# A two-helix minibinder against a DNA packaging protein

A methionine lies in the middle of this largely helical site on the target, a DNA packaging protein, and both helices of the 64-residue starting minibinder rest against it.

Target sequence: MAVSVDDVKKVLYLDGTDDDVLLQAYIDAAEQYVKGAIGDGDAFYVQSNVLPLFDMAVKSLAATYYQYRLSMSDIQTYEIDLTVNSIIGQLRGRYDVWEASQNETTNQPSEPHN

Starting binder: SHVELMERIFATIERILKEFLANGRAKLAAAGGTEPDLIQLEQSILQVMRDFYAGRDEFRRANQ

Computed backbone of the complex, before any changes:
Amino acid sequence: MAVSVDDVKKVLYLDGTDDDVLLQAYIDAAEQYVKGAIGDGDAFYVQSNVLPLFDMAVKSLAATYYQYRLSMSDIQTYEIDLTVNSIIGQLRGRYDVWEASQNETTNQPSEPHN
Amino acid sequence: SHVELMERIFATIERILKEFLANGRAKLAAAGGTEPDLIQLEQSILQVMRDFYAGRDEFRRANQ
Repeated sequence: MAVSVDDVKKVLYLDGTDDDVLLQAYIDAAEQYVKGAIGDGDAFYVQSNVLPLFDMAVKSLAATYYQYRLSMSDIQTYEIDLTVNSIIGQLRGRYDVWEASQNETTNQPSEPHN
Repeated sequence: SHVELMERIFATIERILKEFLANGRAKLAAAGGTEPDLIQLEQSILQVMRDFYAGRDEFRRANQ
């Protein structure tokens, strides 16, 4: 279901476990970044036509973070992960439509008030 | 070098895209996806691939 450290290690051709904790941190950061750019509604991401794109974006971005770990200053010079940007752009529009349909067609789930 | 790092990143991203194309139908079916969902997903991935290769080509032209 979720992107694993092993998934990322495969595409980076990494052996061993020395960087597992670091890779998990990059995966977590990538998930937060992508959801922040698209939207926080968890039910959006469990849809079968969304989840694979979301996972691809997270894996791609986490792998990119890992490769840039030694050269942080270069990230802002280029759009380093063109795949992530393409996915965010596609999913942001779909998120807006999905969110609007949730507000129009159902009793909105009651949010806890404090 | 900067160019060498970017080419390694491009290669990694390309592997991710190709792995998804090779395995995405099975992964979608395992998640309970329908044929219309698969068609939409495939169109989305084709757009991702177009965007990736266009950007990579632009990077390569800018760094010749």

All structures and effects on binding are computed, and none has been checked by experiment. Each mutant carries one binder mutation and is compared with the working design, the best sequence up to that point.

## Helix 2 and its polar partners

When S44F is introduced into the starting design, predicted binding declines sharply. Binder S44 lies against target L53 and hydrogen-bonds to target Q90 through both side chain and backbone. Phenylalanine keeps the backbone bond and reaches target R94, but gives up the side-chain bond, suggesting that a small polar residue suits this spot. S44 stays.

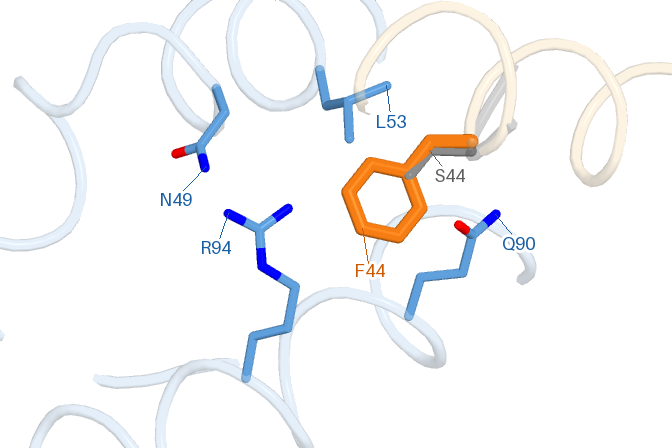
S44F, with the old side chain in gray, the new one in orange, and target N49, L53, Q90 and R94 in blue. These views use one predicted model apiece and draw its polar contacts as dashes; a bond that most other predictions lack is treated as absent in the text.

According to the model, D37E likely has no effect on binding. Either acid hydrogen-bonds to target S48 and touches target N49, so the extra methylene appears to add nothing. D37 is kept.

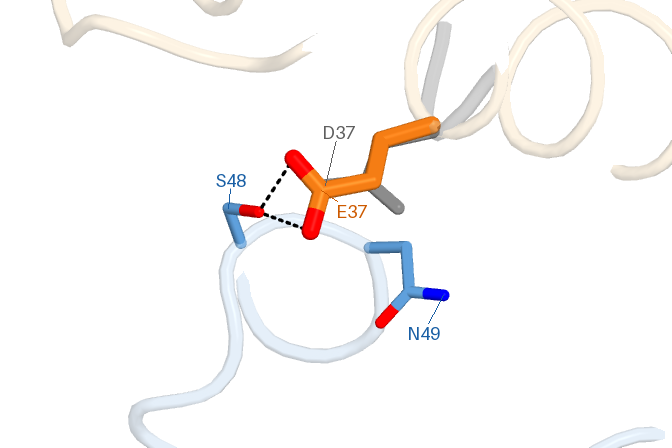
D37E beside target S48 and N49.

## The central face and the start of helix 1

The model says I13N greatly strengthens the interface. Binder I13 sets a hydrocarbon side chain against the acidic target D81. Asparagine is similar in size but hydrogen-bonds to target S60, D81 and T83, including the T83 backbone. Its amide probably satisfies polar groups that isoleucine can only cover. Binder F10 also gains contact with target L82, and binder I16 with target M56. This mutant becomes the working design.

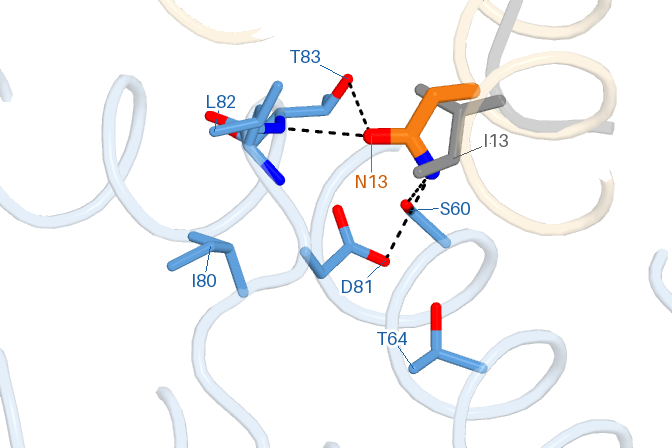
I13N among target S60, T64, D81 and T83.

With L5H added to the working design, predicted binding holds steady. Leucine touches target Q67 and Y68, whereas histidine keeps only Y68; elsewhere, binder L28 gains contact with target P52. The position seems to tolerate a more polar side chain, but L5 is retained.

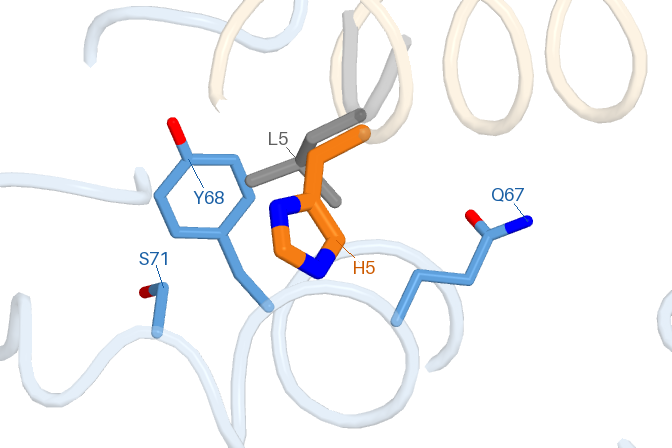
L5H near target Q67, Y68 and S71.

By the model's estimate, V48I likely leaves binding unchanged. Isoleucine preserves valine's contacts with target T83 and S86 and adds target I87. There appears to be room for another methyl group, though no reward for it, and the binder keeps V48.

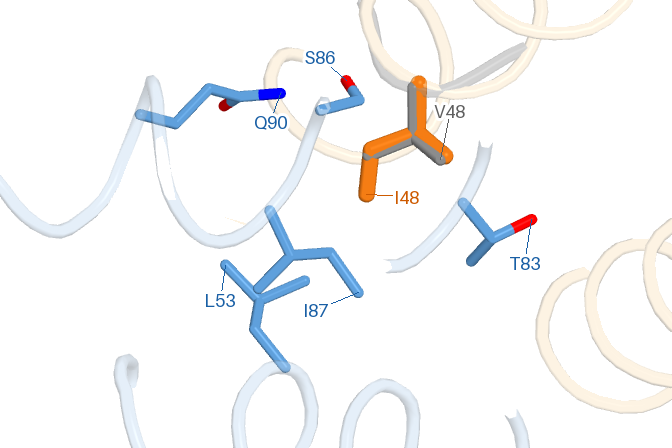
V48I facing target T83, S86 and I87.

The model indicates that M6Y leaves the interface intact. Methionine only grazes target Y68 and I80, while tyrosine settles against I80. The closer contact brings no evident advantage, so M6 remains.

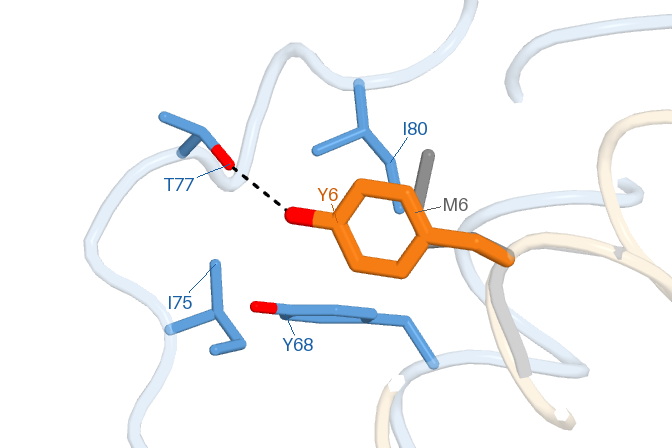
M6Y with target Y68, I75, T77 and I80.

When L17Q enters the working design, predicted binding improves. Leucine makes only glancing contact with target M56 and T83. Glutamine lies against the methionine and hydrogen-bonds to the threonine, plausibly because its methylenes suit one and its amide the other. Nearby contacts shift too: binder F20 trades target P52 for D55, and target M56 gains binder V48 while losing binder I16. L17Q is carried forward with I13N.

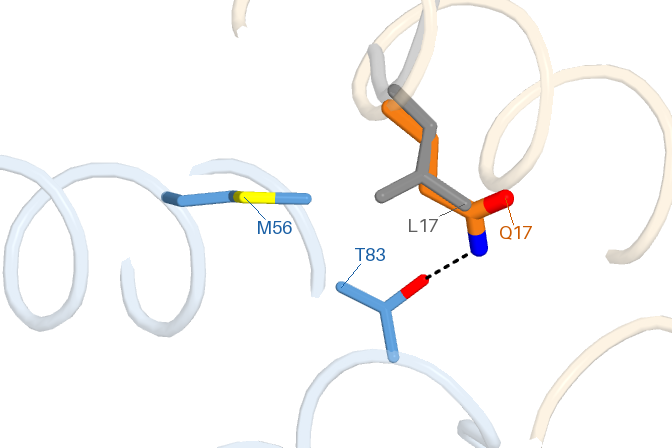
L17Q beside target M56 and T83.

Judging from the model, I16F likely diminishes binding severely. Isoleucine sits among target V11, K59 and S60, and phenylalanine keeps these partners while reaching target A63. Farther away, binder F20 shifts back to target P52, binder A31 loses target S48, and binder V48 loses target M56. The ring may be too bulky to let the helices seat as before. I16 stays.

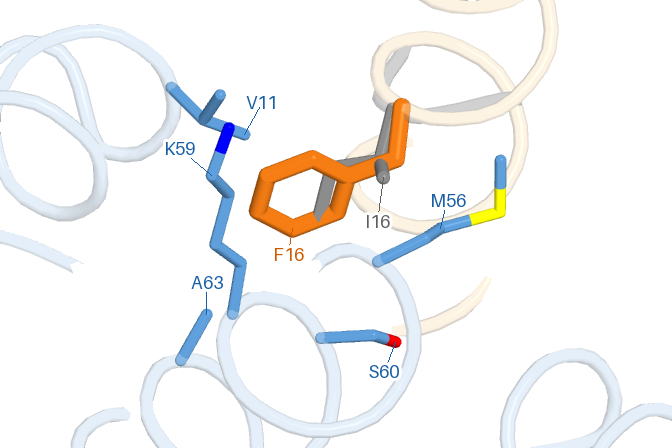
I16F among target V11, K59, S60 and A63.

## The loop and the edge of helix 2

The model says G32Y weakens the interface. This binder loop glycine hardly reaches target S48, whereas tyrosine rests on target L51 and P52. In exchange, binder L28 and A31 lose target S48, and binder S44 loses a hydrogen bond to target R94. The loop may depend on glycine's small size or backbone freedom, and G32 is kept.

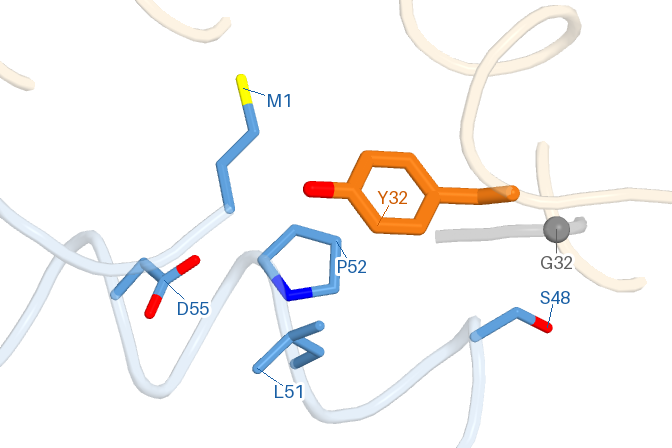
G32Y near target S48, L51 and P52.

When F52H is introduced, binding is expected to stay about the same. The phenylalanine's contact with target L82 fades to a light touch with histidine, while binder R15 gains a hydrogen bond to target Y13. The L82 contact may contribute little here. The mutation is not adopted.

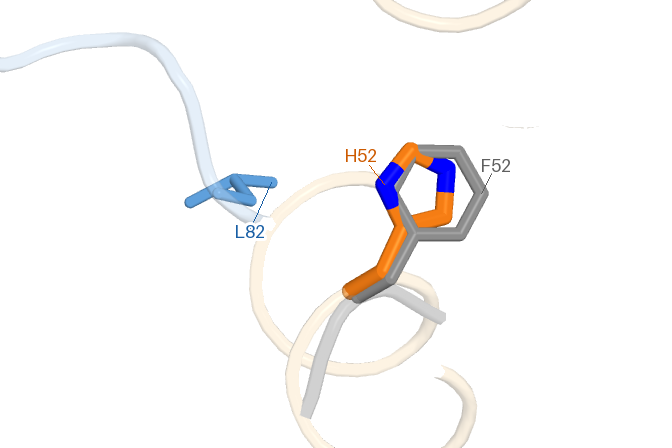
F52H next to target L82.

## Around target T83 and along the helices

From what the model says, N13H likely diminishes binding. Asparagine hydrogen-bonds to target S60 and to both the side chain and backbone of target T83. Histidine bonds to the target's S60 backbone, T64 and T83, but loses the T83 backbone, and binder Q17 and V48 come away from target M56. The larger ring probably fits less well despite its polarity. N13 is retained.

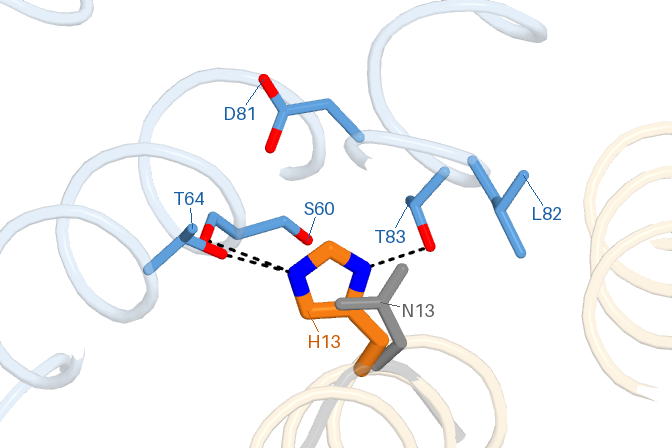
N13H among target S60, T64 and T83.

In the model, V48W greatly weakens the interface. Valine touches target M56, T83, S86 and I87; tryptophan extends to target A57 and V84 and hydrogen-bonds to the T83 backbone. However, binder Q17 loses its hold on target M56 and T83, and binder E19 loses its salt bridge with target K59. The indole seems to make its contacts by displacing others, so the binder keeps valine.

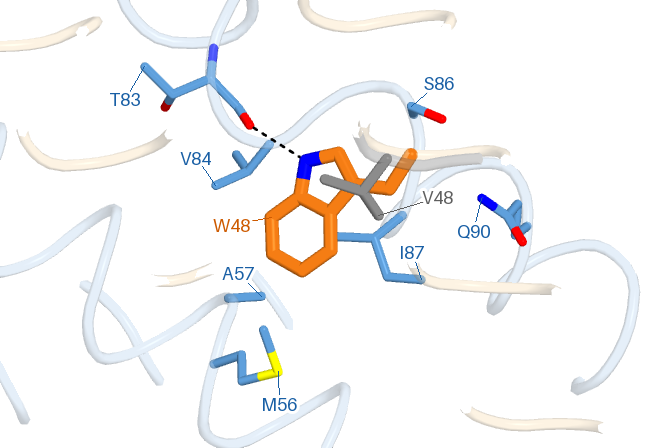
V48W with target M56, A57, T83, V84 and I87.

With R8K in the working design, predicted binding holds steady. The hydrogen bond to target Q67 comes from the binder backbone and persists with lysine, which also preserves the charge. R8 remains.

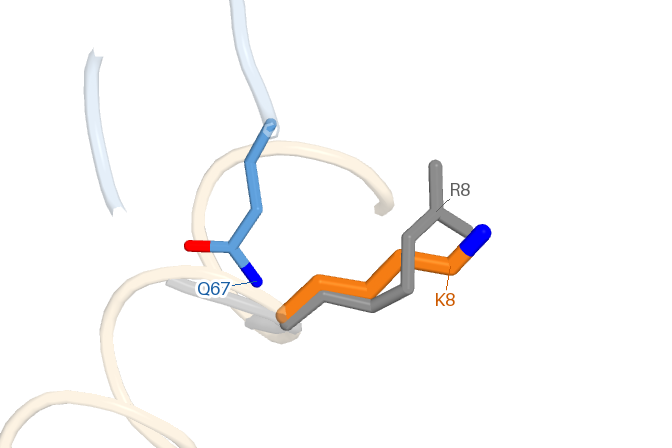
R8K beside target Q67.

According to the model, N13D likely causes a large loss of binding. Aspartate still hydrogen-bonds to target S60 and T83 but lacks asparagine's bond to the T83 backbone. Binder L5, F20 and I45 also lose target Q67, D55 and M56, respectively. Because the shape hardly changes, the probable causes are the missing amide donor and a partly buried negative charge near target D81. N13 stays.

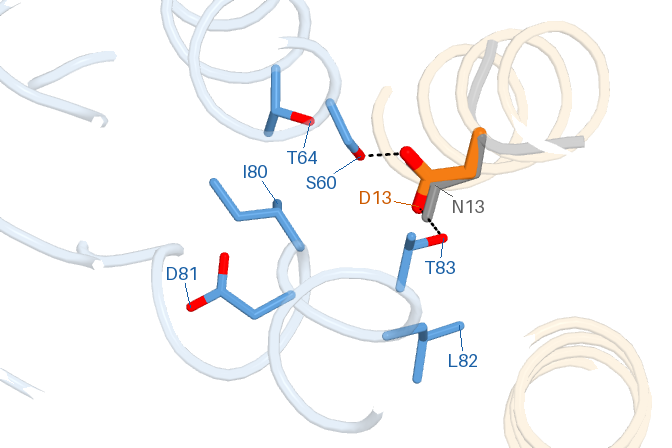
N13D among target S60, D81 and T83.

The model says R61A leaves the interface intact. Neither arginine nor alanine makes lasting contact with the target from this end of helix 2, which fits the lack of effect. R61 is kept.

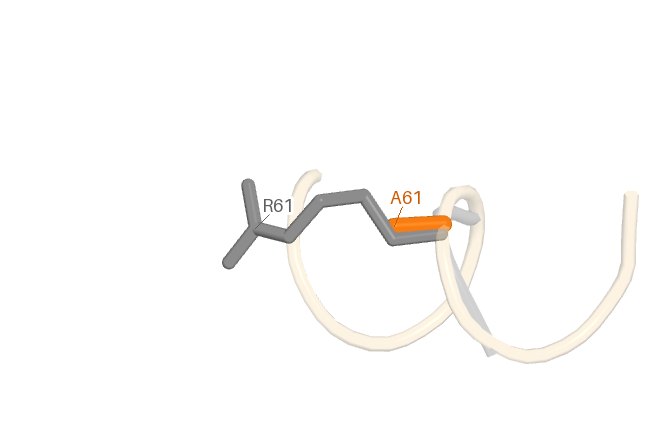
R61A, with no target residue close enough to draw.

When F20W is introduced, predicted binding declines. Phenylalanine lies against target D55 and M56, whereas tryptophan touches target P52 and M56. Binder Q17 and V48 lose target M56, and binder A31 loses target S48. Although binder I45 gains target L53, the larger ring probably disturbs the fit around the methionine. F20 is retained.

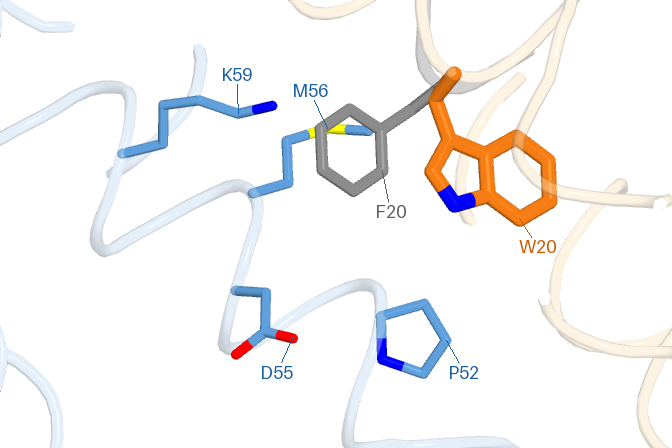
F20W with target P52, D55, M56 and K59.

## The interface as a whole

The best design is I13N+L17Q. It is predicted to bind far better than the starting binder, and its interface is modelled with confidence.

Final binder: SHVELMERIFATNERIQKEFLANGRAKLAAAGGTEPDLIQLEQSILQVMRDFYAGRDEFRRANQ

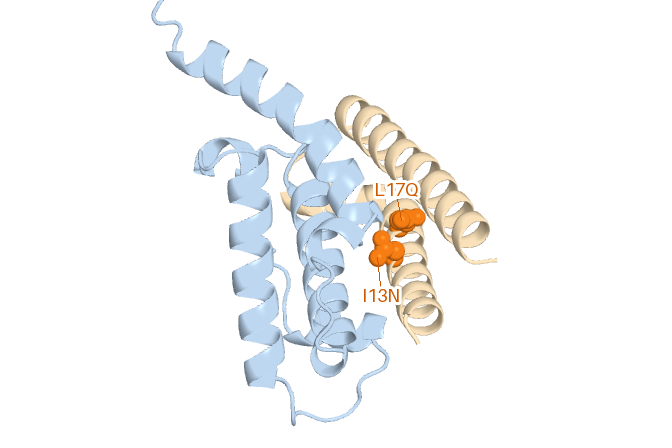
The final complex, with the target in pale blue, the binder in pale orange, and the I13N+L17Q side chains as orange spheres.

The predictions favor neutral amides facing the target's S60 and T83 hydroxyls. Binder position 13 does best with asparagine, which also reaches the T83 backbone; histidine fares worse, and isoleucine and aspartate much worse. At binder position 17, glutamine is favored over leucine and links target T83 with M56.

Around this polar center, the models favor keeping the binder's hydrophobic residues near their present size: isoleucine at 16, phenylalanine at 20, and valine or isoleucine at 48. They also prefer the small binder residues S44, which bonds to target Q90 and R94, and G32 in the loop. Binder positions 5, 6, 8, 37, 52 and 61 each tolerate the one substitution tried, without benefit.

The changes to avoid, by these predictions, are a negative charge at binder position 13 and bulkier aromatic side chains at 16, 20, 32, 44 and 48. Those rings find new partners on the target, but existing contacts are lost in exchange.